Q: The target is a bacterial thioesterase: MQKIFFDLEIYSYQIDFIGHVNNAVYINWMEIGRTKLLEAVGMPTHEIFKQGFAPVLIQTSITYKSPLYLGERVQVESWLSELRNASATLQFRFYNPKKALAAEGVQKGLFVDTQTMRPKRLTPEERALFNSYLDQSV

The starting binder is a nanobody: QVQLVESGGGLVQAEGSLRLSCLVSGDVGSIYAMGWYRQAPGKQREFVARIFSSGRIYYADSVRGRFTISKDNSKKTLYLQMGSLQPEDTAVYYCRLVSKRSYWGQGTQVTVSS

Where do they meet?

A: On a mostly helical surface. The binder's Tyr32, Phe52 and Val98 lie along the target helix bearing Glu125, Ala128 and Leu129, while its framework and CDR2 reach the stretch from Val41 to Gln51. Numbering is sequential along each chain, not by an antibody scheme. All structures and binding effects here are computed, with nothing measured.

Q: What happens when the binder gets Phe52 to His and Lys100 to Tyr?

A: The pair is predicted to weaken binding sharply. Phe52 in CDR2 rests against the target's Glu125, Glu126 and Leu129, and Lys100 in CDR3 hydrogen-bonds through its backbone to Asn131. The variant has no reliable placement. Histidine may be too polar beside the leucine, but either edit could be responsible.

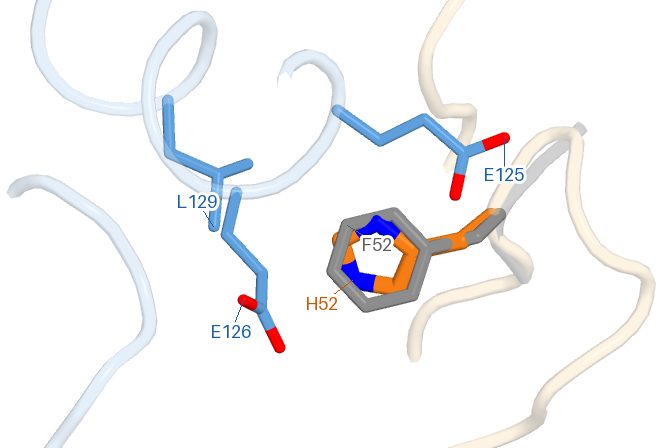
Phe52 to His overlaid on the earlier pose near Glu125, Glu126 and Leu129, with the old side chain gray, the new orange and target residues blue. Here and below, any dashes link polar atoms that lie close in one sampled model; the text counts only contacts that most of the models share.

Q: And Phe52 to Val with Tyr59 to Phe?

A: Predicted binding weakens greatly, and the docking becomes uncertain. Valine is hydrophobic but probably too short to cover what the ring covers. Tyr59, also in CDR2, only grazes the target's Glu47, though its edit could contribute.

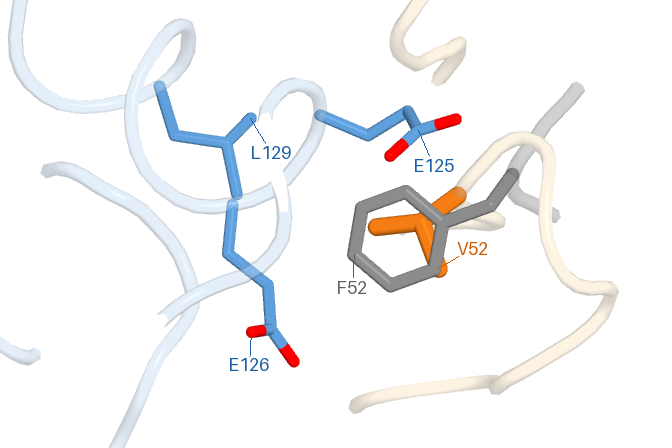
Phe52 to Val beside the target's Glu125, Glu126 and Leu129.

Q: What about Arg50 to Asn and Arg56 to Pro, both in CDR2?

A: Together they are predicted to strengthen binding. Asn50 keeps the arginine's hydrogen bond to the backbone of the target's Gly42 but leaves Leu129. Pro56 gives up salt bridges to Glu125 and Glu126. Elsewhere, the binder's Ser53 and Tyr58 lose hydrogen bonds, its Tyr37 switches from the target's Val41 backbone to Ala40, and its Gln44 and Phe47 pick up Phe5 and Glu39, respectively. Better framework seating may outweigh the losses. Both edits carry forward.

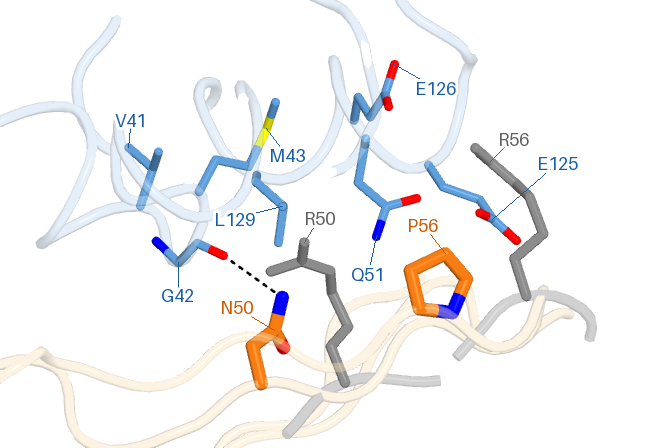
Arg50 to Asn and Arg56 to Pro, with target residues including Gly42, Glu125, Glu126 and Leu129.

Q: How do Phe52 to Lys and Ser54 to Arg fare?

A: They are predicted to weaken binding severely against the best design so far. Positive charges might seem suited to the target's glutamates, but the edits remove the ring on Leu129 and the serine hydroxyl bonded to Glu125. No dependable pose emerges.

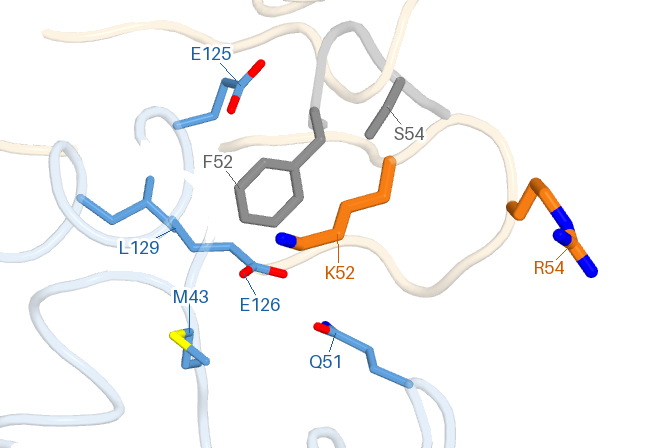
Phe52 to Lys and Ser54 to Arg, with target residues including Glu125, Glu126 and Leu129.

Q: Phe52 to Glu with Ser53 to Asn?

A: Much weaker binding is predicted, with no settled pose. Ser53 only brushes the target's Glu125. Glu52 would replace hydrophobic packing with a negative charge beside Glu125 and Glu126, a plausible source of repulsion.

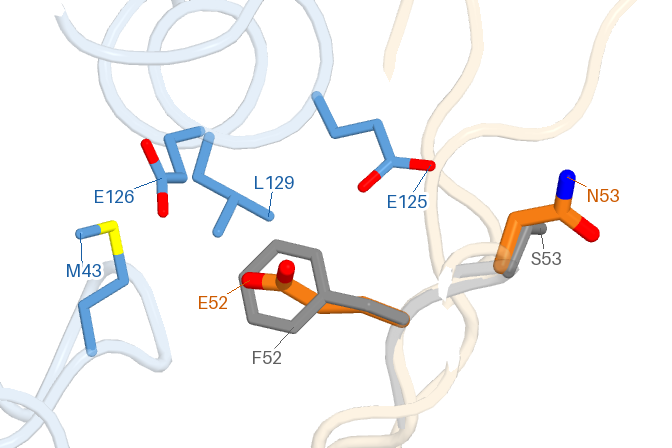
Phe52 to Glu and Ser53 to Asn overlaid on the earlier pose near Met43, Glu125, Glu126 and Leu129.

Q: What of Tyr32 to Phe and Val98 to Phe?

A: This variant is predicted to weaken binding heavily. Tyr32 in CDR1 lies on the target's Glu125 and Ala128, and Val98 in CDR3 on Ala128 and Leu129. The model cannot place the variant with confidence, so the lost hydroxyl and added bulk both remain suspects.

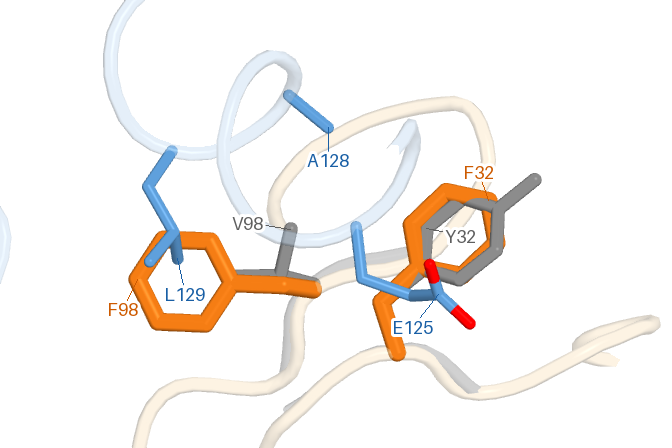
Tyr32 to Phe and Val98 to Phe beside Glu125, Ala128 and Leu129.

Q: And Ile57 to Thr alone?

A: It is predicted to strengthen binding greatly, and is kept. Ile57 in CDR2 just skims the target's Glu47, and threonine makes no lasting contact. The binder's Tyr32 gains packing on Pro124, while its Gln44 loses packing on Phe5. These shifts hardly explain so large a gain. Threonine may suit an exposed position or support the loop's shape.

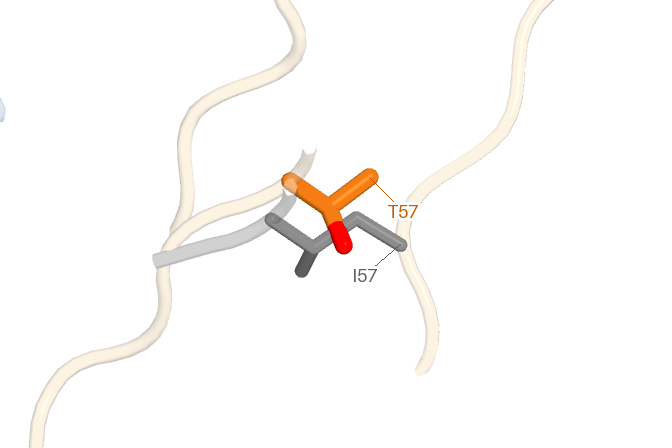
Ile57 to Thr, with no target residue close enough to draw.

Q: What do Gly29 to Ser and Arg96 to Lys do?

A: Predicted binding strengthens, making this the best design so far. Position 29 in CDR1 stays clear of the target. Arg96 in CDR3 hydrogen-bonds to the backbone of the target's Val41 and Leu129, whereas lysine merely grazes Ala40. The binder's Asp61 now bonds to His46 through its backbone instead of its side chain. The contacts leave the gain unexplained, and neither edit can take sole credit.

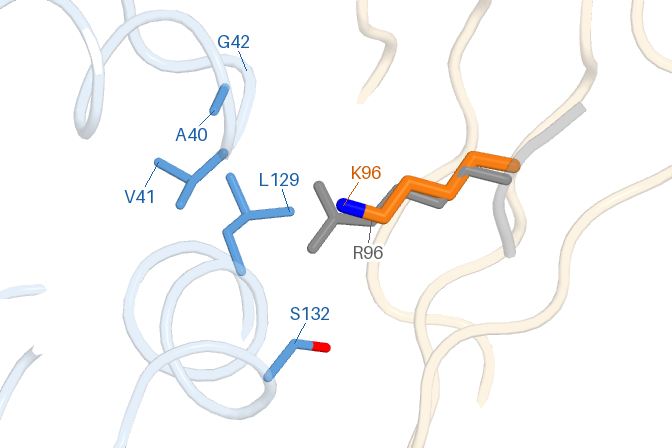
Arg96 to Lys, with target residues including Ala40, Val41 and Leu129.

Q: Tyr59 to Arg with Val98 to Leu?

A: These are predicted to weaken binding drastically, leaving no trustworthy pose. By now Tyr59 makes backbone hydrogen bonds to the target's His46 and Glu47. Arginine could keep those in principle, but might shift the backbone, and leucine might crowd Ala128 and Leu129.

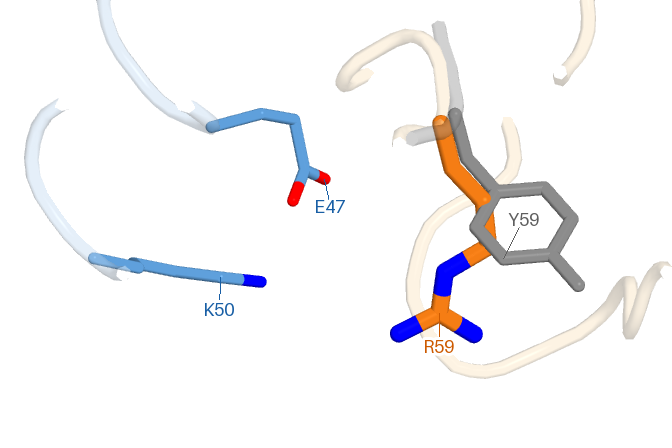
Tyr59 to Arg near the target's Glu47 and Lys50.

Q: How about Ser54 to Ala and Ser99 to Ala?

A: The model predicts far weaker binding. Ser54 holds the target's Glu125 through both backbone and hydroxyl, and alanine loses that hold entirely. Position 99 in CDR3 skims Ala128 either way. Among other shifts, the binder's Tyr32 leaves Pro124 and its Asn50 gains a bond to Gly42. The missing serine bonds are the likeliest cause, though the edits are not separated.

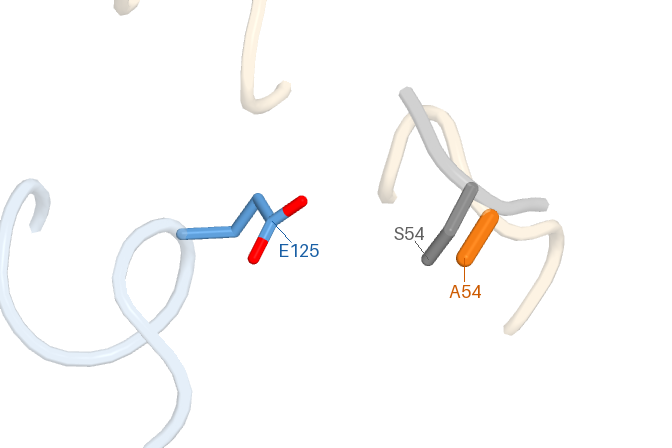
Ser54 to Ala beside the target's Glu125.

Q: What about Tyr32 to Phe by itself?

A: That edit is predicted to weaken binding markedly. Tyr32 covers the target's Pro124, Glu125 and Ala128, and with phenylalanine the pose becomes unreliable. Only the hydroxyl differs, so it appears important, although it shows no hydrogen bond to the target that would explain why.

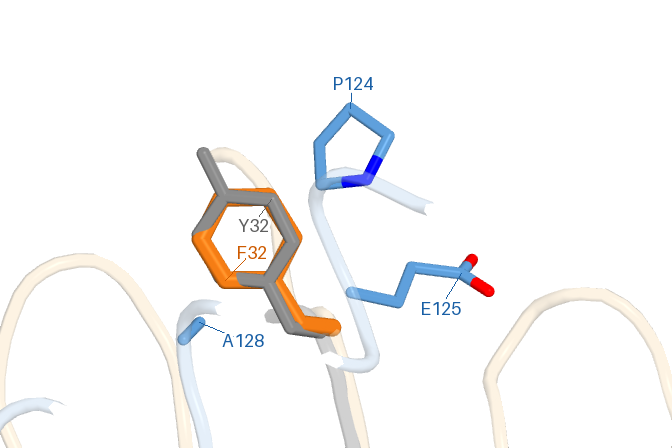
Tyr32 to Phe beside Pro124, Glu125 and Ala128.

Q: And Tyr59 to Trp?

A: It is predicted to weaken binding. Trp59 retains the backbone hydrogen bond to the target's His46 but loses the one to Glu47. The larger ring may nudge the binder's backbone out of line.

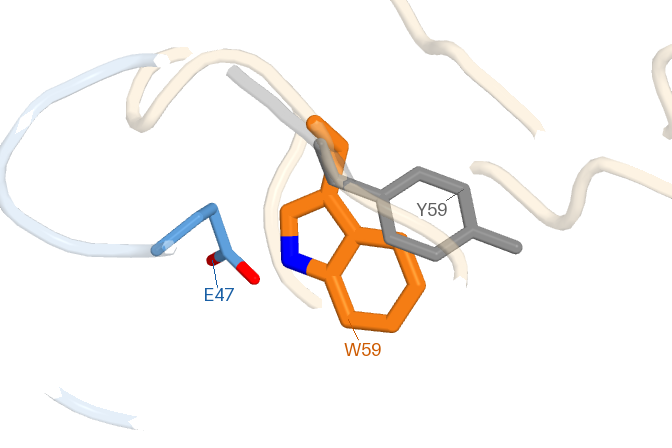
Tyr59 to Trp beside the target's Glu47.

Q: Phe52 to Trp with Tyr59 to Asn?

A: Predicted binding weakens steeply, and no convincing pose remains. The edits affect both the packing on the target's Glu125, Glu126 and Leu129 and the position bonded to His46 and Glu47. Replacements for Phe52 have fared poorly whether smaller, charged or larger, suggesting a close fit, but each came with another edit.

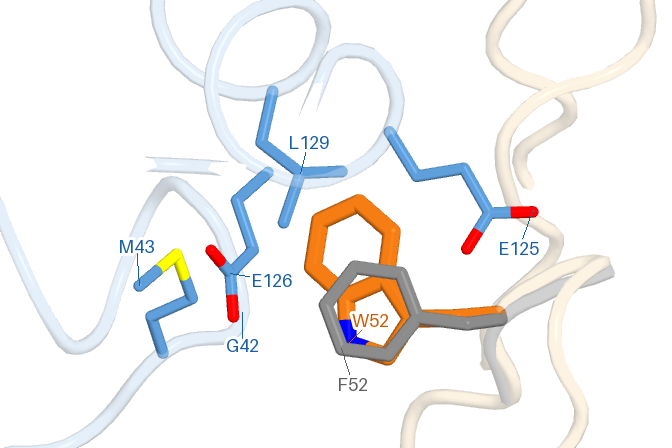
Phe52 to Trp overlaid on the earlier pose near Gly42, Met43, Glu125, Glu126 and Leu129.

Q: What does Tyr58 to Glu do?

A: It is predicted to weaken binding profoundly. This CDR2 tyrosine nestles among the target's Met43, Pro44, Glu47, Ile48 and Gln51, and the variant has no clear placement. Glutamate probably fails to fill that partly hydrophobic patch and brings like charge near Glu47.

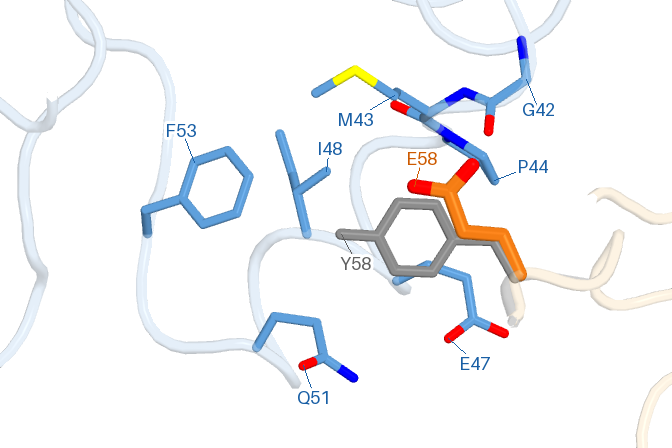
Tyr58 to Glu overlaid on the earlier pose, with target residues including Met43, Pro44, Glu47, Ile48 and Gln51.

Q: And Thr57 to Gly with Tyr59 to His?

A: A large weakening of binding is predicted. His59 keeps the backbone bonds to the target's His46 and Glu47, and Gly57 loses only a glancing touch on Glu47. Yet the binder's Tyr32 leaves Pro124, and its Ser54 and Asp61 lose backbone bonds to Glu125 and His46, respectively. Glycine may loosen CDR2, though histidine could share the blame.

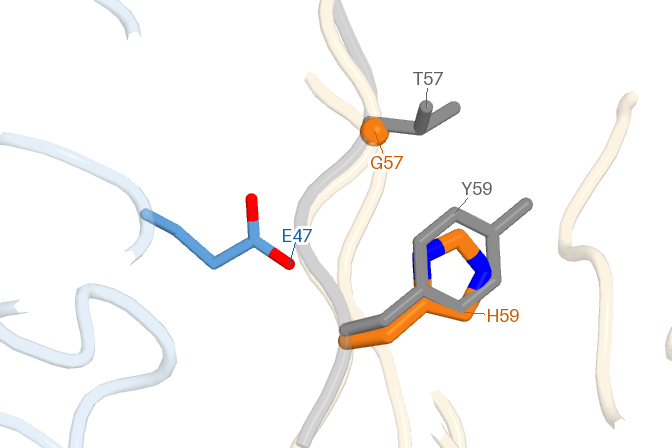
Thr57 to Gly and Tyr59 to His near the target's Glu47.

Q: Ser99 to Ala with Ser102 to Lys?

A: These CDR3 edits are predicted to weaken binding substantially. The serines only brush the target's Ala128 and Ser132. Ala99 makes no steady contact, Lys102 hydrogen-bonds to the target's Gln2, and the binder's Phe52 adds packing on Met43. The contacts do not explain the loss. Ala99 appears in two poor variants, so it may be a cause.

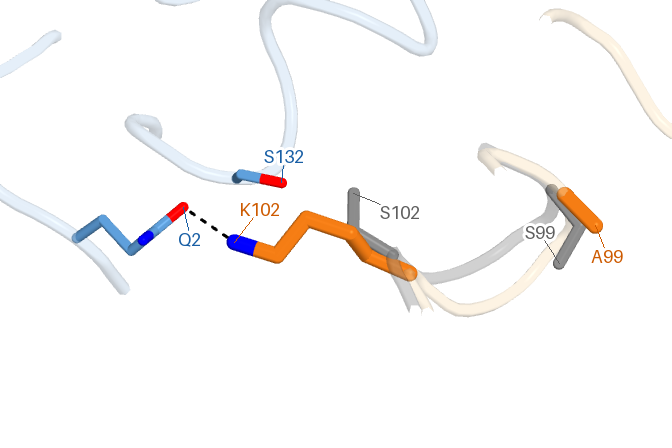
Ser99 to Ala and Ser102 to Lys, with the target's Gln2 and Ser132.

Q: Which design is best overall?

A: The one carrying Gly29 to Ser, Arg50 to Asn, Arg56 to Pro, Ile57 to Thr and Arg96 to Lys. It is predicted to bind far more strongly than the start, with a confidently modelled interface: QVQLVESGGGLVQAEGSLRLSCLVSGDVSSIYAMGWYRQAPGKQREFVANIFSSGPTYYADSVRGRFTISKDNSKKTLYLQMGSLQPEDTAVYYCKLVSKRSYWGQGTQVTVSS

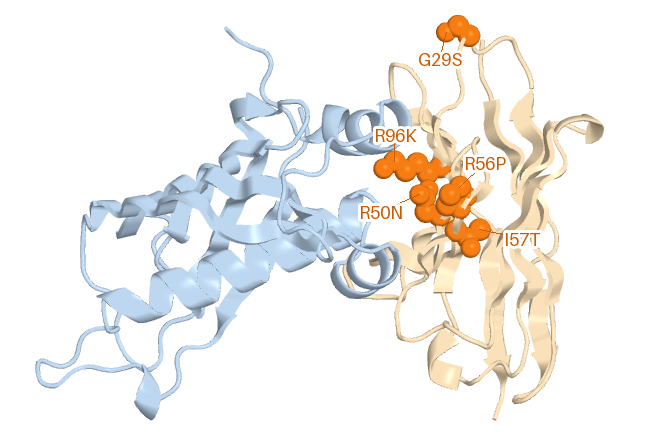
The final complex, with the target pale blue, the binder pale orange and changed side chains as orange spheres.

Q: What does this target want from a binder?

A: The predictions favor the binder's Tyr32, Phe52 and compact Val98 against the target helix from Pro124 to Leu129, with Ser54 hydrogen-bonding to Glu125. They favor Tyr58's ring on the patch around Met43 and Ile48, Tyr59's backbone against His46 and Glu47, and threonine at 57. The framework's Tyr37, Gln44, Phe47, Asp61 and Arg64 complete the modelled interface, though none was varied.

Single edits argue against removing Tyr32's hydroxyl, putting an acid at 58 or placing tryptophan at 59. Paired edits suggest, less firmly, avoiding replacements at 52, 54 and 99, extra bulk at 98 and glycine at 57. The predicted gains come from outside the main packing residues, even where salt bridges or hydrogen bonds are given up.